# Mutating a nanobody against a Gilvibacter ribosomal subunit interface protein

The target is the ribosomal subunit interface protein from Gilvibacter, possibly a single domain of it: MRINYEYHDVASSEVLENFTQNKVQHILKRSDRITGVDVYFKVNDAQLARDRMTAGIRVELPGETLFAEAVNDEFQKSVAQATDELLVQLEKYKAKSANH

The starting nanobody, numbered sequentially along its chain: QVQLVESGGGLVQAEGSLRLSCLVSGDISDFPLMGWYRQAPGKQREFVARIATETIIKYADSVRGRFTISKDNSKKTLYLQMGSLQPEDTAVYYCRLVFLYSYWGQGTQVTVSS

The predicted pose of the binder on its target:
């Protein structure tokens, strides 16, 4: 499945996208009902001692959209945290949609 | 392995100018975000400037209009042109590269005397 990437105040990175694709693949393996994935990266809090690296992930399912966002001092940490949150949300969705 | 090495620091009189350079070495070709930070004695490290692209640039309020950040991806080098320097600009200046992980240089001392 192709992931749509958006970048806000940060340039695009093939390394970051490859890392994120690998993390999102773990989500995709947990459901065959996912129809789309969108990811954004942004930098905020420019006046702080260090920049904040945000990753947000949106997962489209029949009847529902799952979303997680995390902020860390590195993008890989933010992607990993957002992915972990989405896995929890996905299991809740699967339990709710277990109507045969 | 990625390394960042700053150069161009030194002692300068107030109202003077300096140009800092930061060379990135190692197996890396992506530079989605680079920046300069500084730390004065007894203070926390603070943001100075960052650059993602030639049109996506941000400065701390305290340096806006006096400092100019730029980069040359072909030379893997980040620059900070510092003008109208004041004693309050005295600090160790650090280069930072952020993409997957966050990398820091060892720092270069800038001292502005009155």
């Amino acid at each position: 499945m192709r992931i749509n990437y958006e970048y806000h105040d940060v340039a695009s990175s093939e390394v970051l996208e490859n890392f994120t694709q690998n993390k999102v693949q773990h989500i995709l393996k947990r459901s065959d009902r996912i129809t789309g994935v969108d990811v954004y990266f942004k930098v905020n809090d420019a006046q702080l001692a260090r920049d904040r690296m945000t990753a947000g992930i949106r997962v489209e399912l029949p009847g529902e959209t799952l979303f997680a966002e995390a902020v860390n001092d590195e993008f890989q940490k933010s992607v990993a945290q957002a992915t972990d949150e989405l896995l929890v949300q996905l299991e809740k969705y699967k339990a709710k949609s277990a109507n045969h | 392995q990625v390394q960042l090495v700053e150069s161009g620091g030194g002692l300068v009189q107030a109202e003077g100018s300096l140009r800092l350079s930061c060379l990135v070495s190692g197996d890396i070709s992506d530079f989605p975000l680079m920046g300069w930070y500084r730390q004065a004695p007894g203070k926390q490290r603070e943001f100075v400037a960052r650059i993602a692209t030639e049109t996506i640039i941000k400065y701390a309020d305290s340096v806006r209009g006096r400092f100019t950040i730029s980069k040359d991806n072909s030379k893997k080098t980040l620059y900070l042109q510092m003008g109208s320097l004041q004693p309050e600009d005295t600090a160790v200046y650090y280069c930072r590269l952020v993409f997957l992980y966050s990398y820091w240089g060892q720092g270069t001392q800038v001292t502005v005397s009155s």

All structures and binding outcomes here are predicted from models of the complex, not measured.

## 1. Asp30 to Asn, Leu33 to Ile

In the nanobody's CDR1 loop, Asp30 hydrogen-bonds to the target's Ser13 and Val15 backbone, while Leu33 rests against target Val43 and Met53. True or false: these mutations weaken predicted binding?

True, and greatly. The model finds no reliable way to dock the mutant. Losing a charge or moving a side-chain branch could be responsible. The starting design remains the parent, the best design so far.

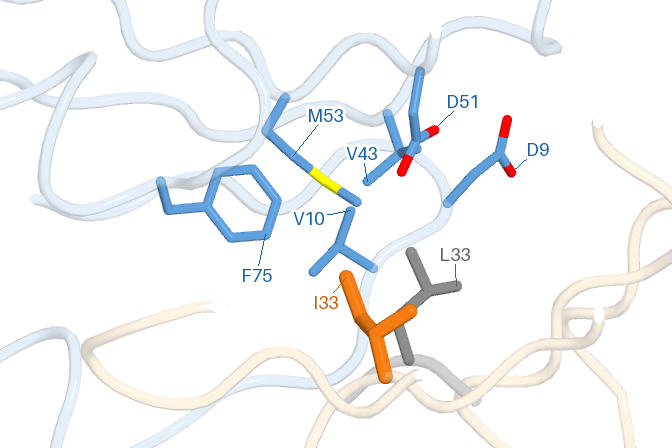
Leu33 to Ile near target Val43 and Met53, with the old side chain gray, the new one orange and target residues blue. Only one of the repeated predictions is pictured each time, with dashes for its possible hydrogen bonds; the text goes by what most predictions agree on, which may be fewer bonds.

## 2. Arg50 to Lys, Ala52 to Tyr, Tyr101 to Phe, Ser102 to His

In CDR2, Arg50 touches target Val43 and forms a salt bridge with Asp51, and Ala52 meets target Val10. In CDR3, Tyr101 lies against target Glu74 and Gln76, and Ser102 hydrogen-bonds through its backbone to Glu74. Which bin fits the prediction: stronger, weaker or unchanged?

Much weaker, with no dependable binding geometry. Tyrosine may be too bulky beside Val10, though no single mutation can be blamed.

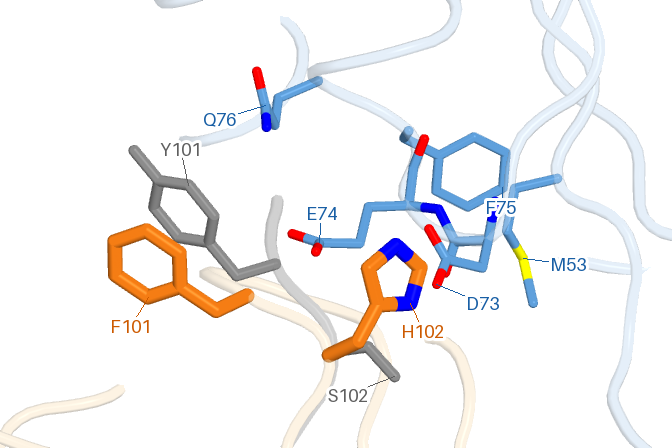
Ser102 to His and Tyr101 to Phe near target Glu74 and Gln76, overlaid on the parent's pose.

## 3. Tyr101 to Asn

The Tyr101 ring lies along target Glu74 and Gln76. How is predicted binding affected by a small polar replacement?

Hardly at all. Asparagine only grazes those residues, which suggests that the ring's contacts contribute little. The parent stays.

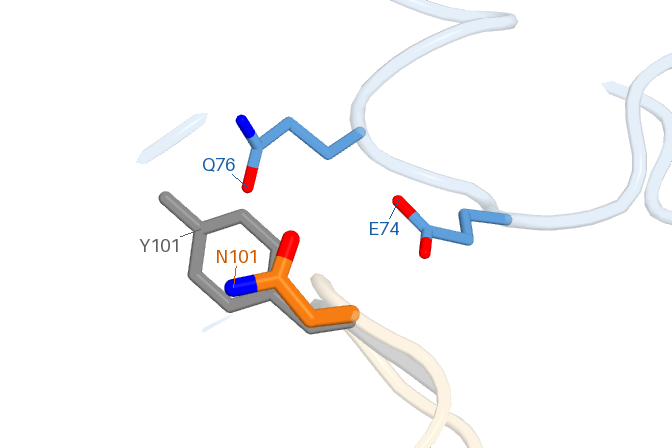
Tyr101 to Asn beside target Glu74 and Gln76.

## 4. Leu100 to Val

Leu100 in CDR3 nestles against target Val15, Phe19 and Gln76, and its backbone hydrogen-bonds to that of Gln76. What is the verdict on modelled binding: tighter, looser or the same?

About the same, so leucine stays. Valine keeps those contacts, adds target Leu16 and gains a backbone bond with Phe75. This greasy helical patch apparently accepts either aliphatic side chain.

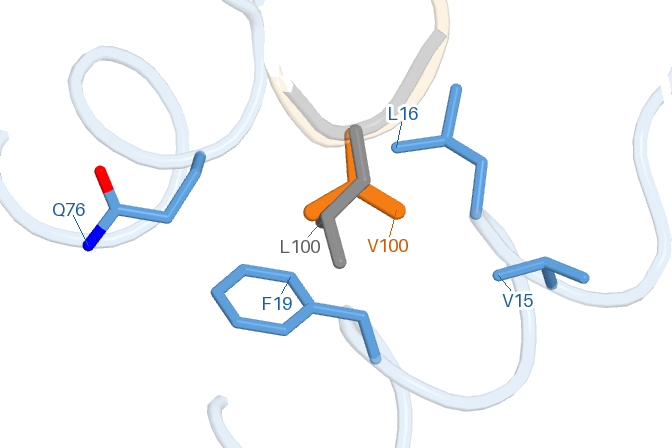
Leu100 to Val among target Val15, Leu16, Phe19 and Gln76.

## 5. Asp30 to Gly, Arg50 to Lys, Tyr59 to Trp, Arg96 to Val

The nanobody's Asp30 bonds to target Ser13 and Val15, its Arg50 pairs with target Asp51, and Arg96 in CDR3 bonds to the target's Asp73 backbone. Tyr59 in CDR2 has no lasting contact. Is the effect on predicted affinity enhancing, neutral or detrimental?

Severely detrimental, and the mutant cannot be placed with confidence. Altering several polar anchors together may be too much.

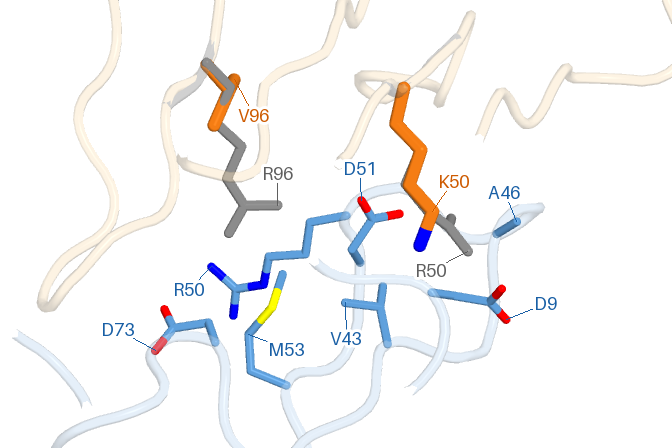
Arg50 to Lys and Arg96 to Val near target Asp51 and Asp73, overlaid on the parent's pose.

## 6. Lys58 to Phe

Lys58 in CDR2 has no steady partner on the target. True or false: phenylalanine here makes a weaker predicted binder?

True, by a wide margin, and no trustworthy pose emerges. The parent's contacts do not explain this, although a positive charge may suit the acidic target surface nearby.

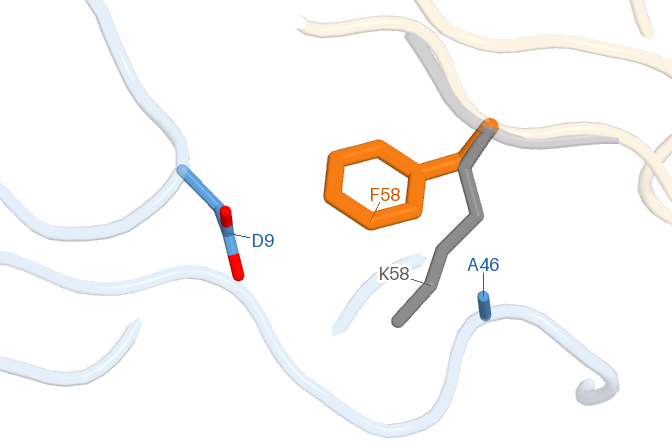
Lys58 to Phe near target Asp9 and Ala46, overlaid on the parent's pose.

## 7. Val98 to Phe, Ser102 to Tyr

Val98 in CDR3 sits against target Met53 and Phe75, and Ser102 touches and bonds to target Glu74. Does the prediction sort this mutant as stronger, weaker or unchanged?

Far weaker, with its position on the target unresolved. Either new ring could crowd a place where a small residue fits.

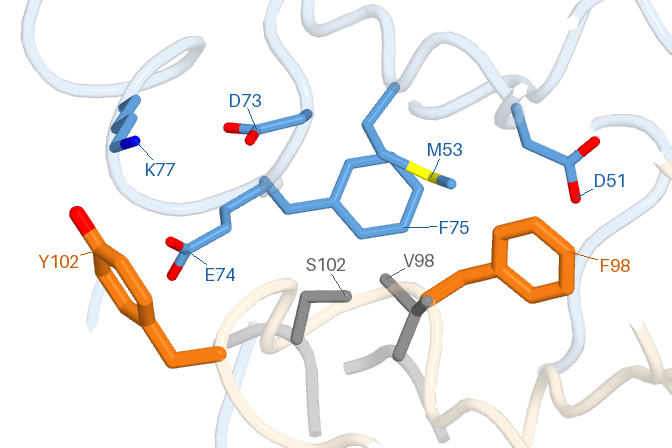
Val98 to Phe and Ser102 to Tyr near target Met53, Glu74 and Phe75, overlaid on the parent's pose.

## 8. Asp30 to Glu, Tyr101 to Phe

Asp30 bonds to target Ser13 and the Val15 backbone, and Tyr101 leans on target Glu74 and Gln76. How does this pair affect predicted binding?

Positively, and the mutant becomes the parent. Glu30 keeps the old bonds and adds one to the target's Glu14 backbone, despite approaching that residue's like charge. Phe101 keeps the ring's contacts. A carboxylate plausibly suits the exposed backbone NH groups at the start of this helix, but neither mutation is tested alone.

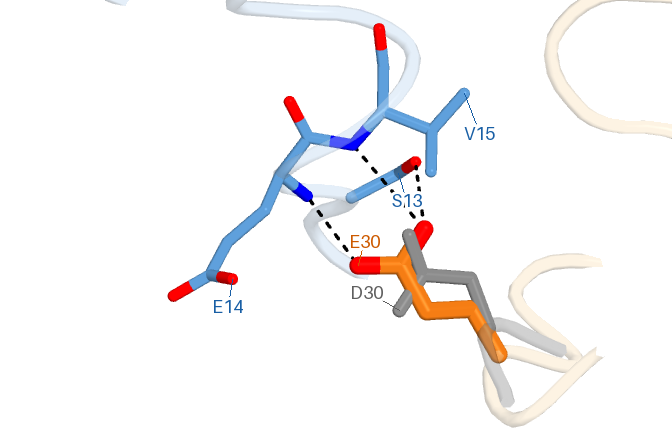
Asp30 to Glu beside target Ser13, Glu14 and Val15.

## 9. Glu30 to Ser, Ile56 to Thr, Arg96 to His, Phe101 to Tyr

Glu30 bonds along target Ser13 to Val15, and Ile56 in CDR2 touches target Asp9. Arg96 bonds to the target's Asp73 backbone, while Phe101 meets its Glu74 and Gln76. Is modelled binding tighter, looser or the same?

Much looser, with no convincing complex. The lost carboxylate at position 30 is one suspect among several.

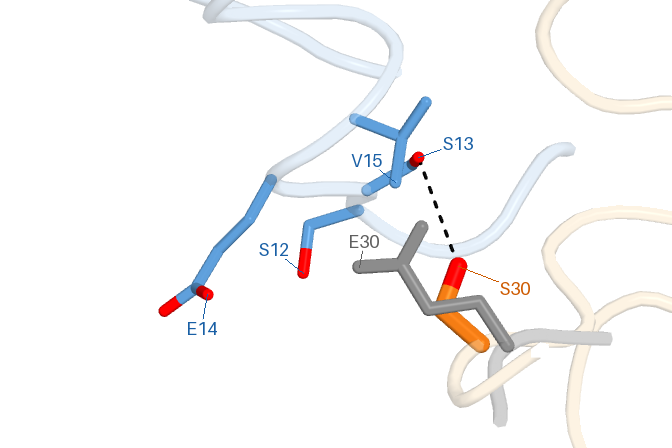
Glu30 to Ser near target Ser13, Glu14 and Val15.

## 10. Pro32 to Ile, Lys58 to Ile

Pro32 in CDR1 touches target Ala11 and Ser13, with a backbone bond to Ala11. In this parent, Lys58 forms a salt bridge with target Asp45. For predicted affinity, is this pair enhancing, neutral or detrimental?

Strongly detrimental, and the docking becomes uncertain. Proline may hold CDR1 in shape, and isoleucine cannot replace lysine's charge, so either loss could matter.

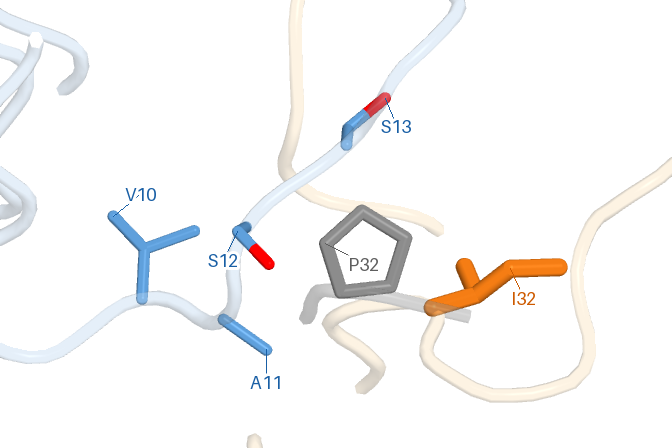
Pro32 to Ile near target Ala11 and Ser13, overlaid on the parent's pose.

## 11. Pro32 to Leu, Thr53 to Ile, Phe99 to Tyr, Leu100 to Ile

Pro32 bonds to target Ala11, which Thr53 in CDR2 just brushes. In CDR3, Phe99 touches target Val15, and Leu100 meets target Val15, Phe19 and Gln76. True or false: this set weakens predicted binding?

True, drastically, leaving no credible pose. Losing Pro32 again accompanies a large drop, though other mutations cloud both cases.

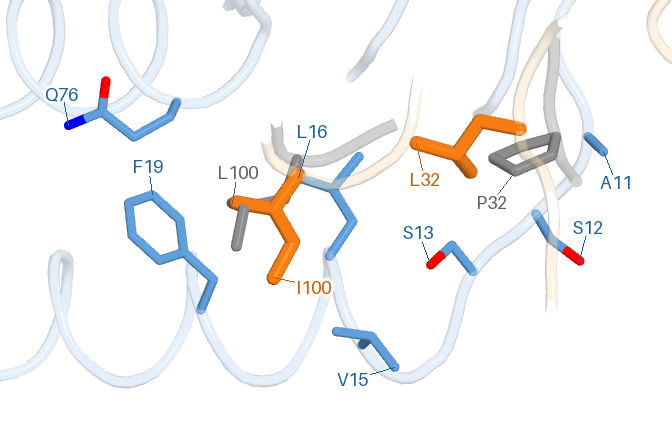
Leu100 to Ile and Pro32 to Leu near target Ala11, Ser13, Val15 and Phe19.

## 12. Phe99 to Gly

Phe99 rests its ring on target Val15. Where does removing the side chain put the predicted binder: stronger, weaker or unchanged?

Stronger, and this mutant is the new parent. Gly99 makes a backbone bond with target Phe75, which Pro32 now touches too. Framework Tyr37 gains contact with the target's Arg50 and a bond to its Asp51 backbone, while Glu30 loses side-chain bonds to target Ser13 and Glu14. The ring may have been preventing a closer fit.

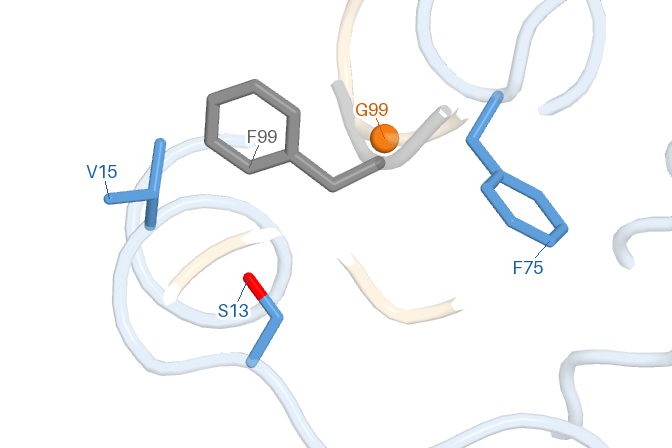
Phe99 to Gly near target Ser13, Val15 and Phe75.

## 13. Glu30 to Gly, Thr53 to Val, Arg96 to Gly, Phe101 to Leu

Glu30 now bonds to target Ser13 through its backbone, and Thr53 skims target Ala11. Arg96 bonds to the target's Asp73 backbone, and Phe101 lies on its Glu74 and Gln76. How does predicted binding respond?

Very negatively, and the model cannot settle on an arrangement. The added glycines may make the loops too flexible, but the cause is not isolated.

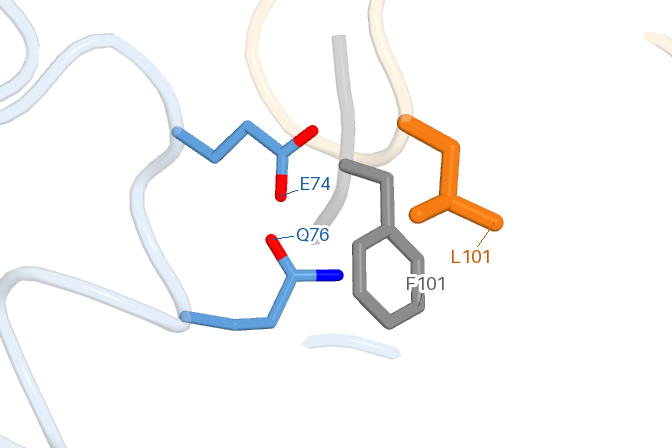
Phe101 to Leu near target Glu74 and Gln76.

## 14. Ala52 to Leu

The methyl group of Ala52 touches target Val10. With leucine there, is the predicted verdict tighter, looser or the same?

Far looser, with no reliable docking. Although leucine suits valine chemically, there is probably no room for it, as the earlier tyrosine mutant also hints.

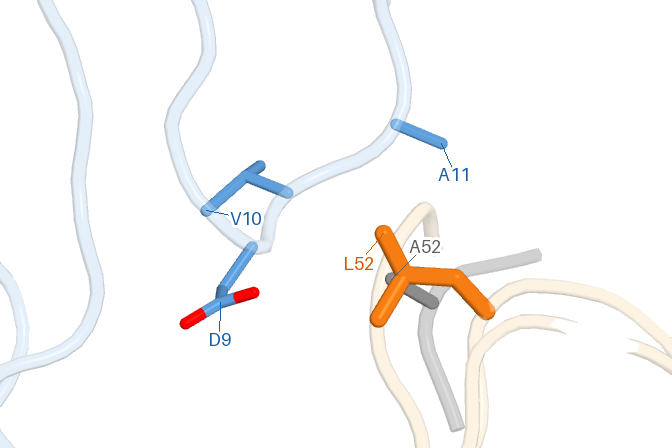
Ala52 to Leu near target Asp9, Val10 and Ala11.

## 15. Glu30 to Asp, Ile56 to Lys, Gly99 to Ala, Phe101 to Tyr

The backbones of Glu30 and Gly99 bond to target Ser13 and Phe75, respectively. Ile56 touches target Asp9, and Phe101 meets target Glu74 and Gln76. Is this set enhancing, neutral or detrimental to computed affinity?

Enhancing, so it becomes the parent. Asp30 bonds to target Ser13 and the Glu14 and Val15 backbone. Lys56 bonds to the target's Tyr7 backbone and brings a positive charge alongside Asp9. Tyr101 keeps the ring's contacts, while Ala99 only grazes target Phe75 and Pro32 loses touch with it. The new polar bonds may explain the gain, but the credit cannot be divided.

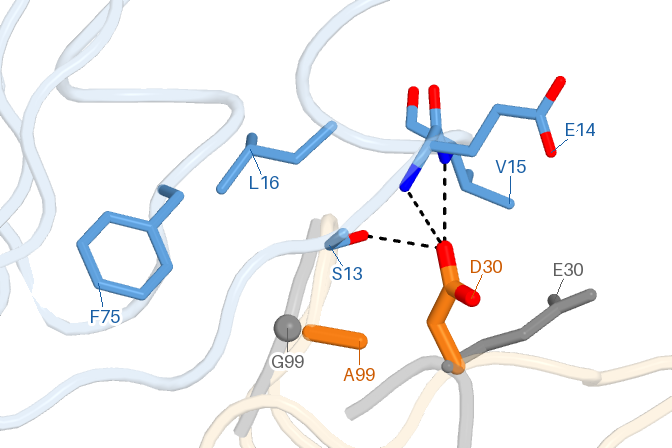
Glu30 to Asp and Gly99 to Ala near target Ser13, Glu14, Val15 and Phe75.

## 16. Ala52 to Pro

Ala52 still sits against target Val10. True or false: proline here lowers predicted affinity?

True, and alanine stays. Proline touches both Val10 and Asp9 on the target, but Lys56 loses contact with Asp9, and the nanobody's Arg50 loses a salt bridge to target Asp45. Even this modest extra bulk, or proline's rigidity, seems to displace its neighbors.

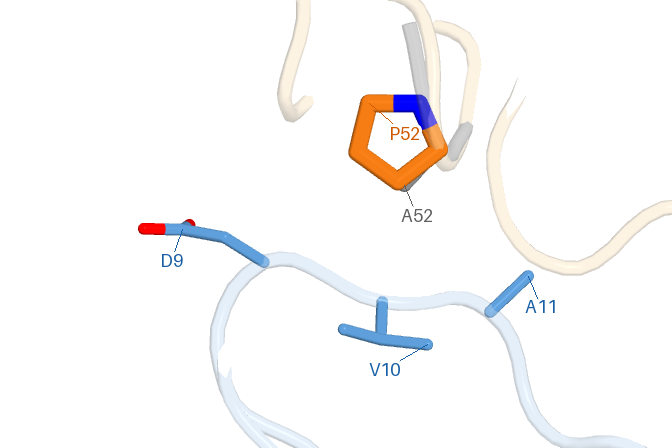
Ala52 to Pro beside target Asp9, Val10 and Ala11.

## 17. Arg96 to Ile

Arg96 hydrogen-bonds to the target's Asp73 backbone. Does isoleucine leave predicted binding stronger, weaker or unchanged?

Essentially unchanged, and the parent is kept. Ile96 makes no steady contact, and the nanobody's Leu33, Arg50 and Thr53 lose touch with target Met53, Val43 and Ala11, respectively. The arginine's bond appears dispensable here, though the contacts do not explain why these losses cost so little.

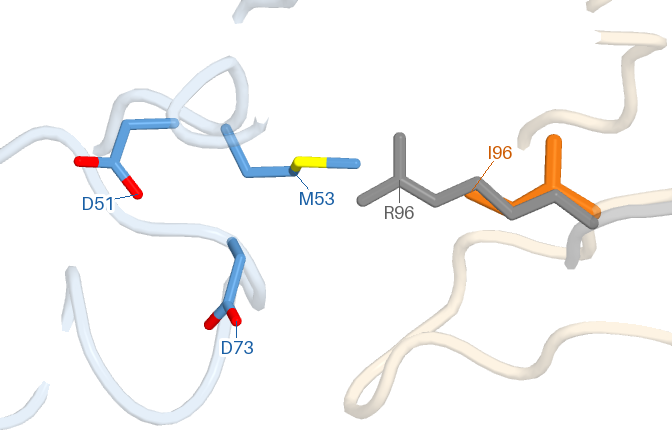
Arg96 to Ile near target Asp51, Met53 and Asp73.

## 18. Asp30 to Glu, Tyr101 to Phe

Asp30 bonds along target Ser13 to Val15, and Tyr101 lies on target Glu74 and Gln76. How does this pair affect predicted binding in the current parent?

Very negatively, although it helped in mutant 8. Phe101 keeps the ring's contacts and Pro32 gains contact with target Ala11, but Glu30 scarcely reaches target Ser13, and the nanobody's Arg50 loses its salt bridge to target Asp51. With Lys56 and Ala99 present, the nanobody may sit in a way that suits only the shorter acid.

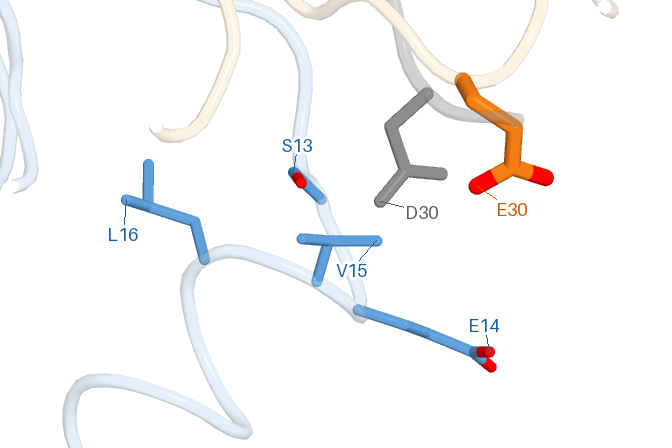
Asp30 to Glu near target Ser13, Glu14, Val15 and Leu16.

## Which design comes out best?

Mutant 15 does, with a confidently modelled interface and far better predicted binding than the start. Its only net mutations are Ile56 to Lys and Phe99 to Ala.

Its sequence is: QVQLVESGGGLVQAEGSLRLSCLVSGDISDFPLMGWYRQAPGKQREFVARIATETKIKYADSVRGRFTISKDNSKKTLYLQMGSLQPEDTAVYYCRLVALYSYWGQGTQVTVSS

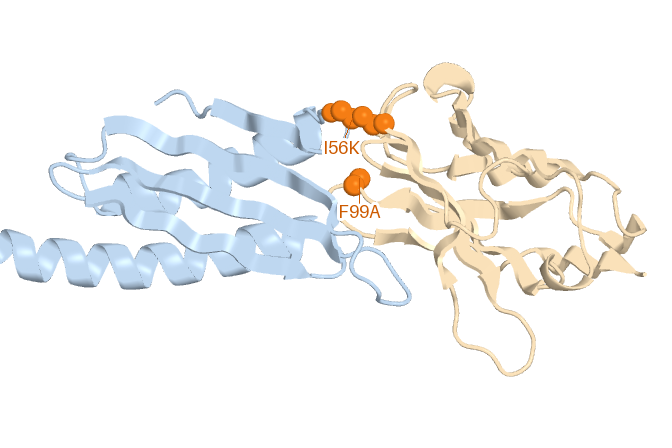
The final complex, with the target pale blue, the nanobody pale orange and side chains that differ from the start as orange spheres.

## What does this target want from a binder?

The predictions favor a hydrophobic center edged with polar bonds. The nanobody's Leu33 and Val98 cover target Val43, Met53 and Phe75. Leu100, or valine in its place, meets target Val15 and Phe19 and bonds to the backbone at Phe75 and Gln76. Position 99 does better small, as glycine or alanine.

At the edges, the models favor an acid at nanobody position 30 facing target Ser13 to Val15, with aspartate fitting the final design. The nanobody's Arg50, Lys56 and Lys58 set positive charges against target Asp51, Asp45 and Asp9, and its Tyr37 also bonds to Asp51. Positions 96 and 101 look more forgiving.

The predictions argue against enlarging Ala52 or putting phenylalanine at 58. Replacing Pro32 and adding rings at 98 or 102 also look risky, though these are tested only in combinations. Mutations that help one parent need checking again in the next.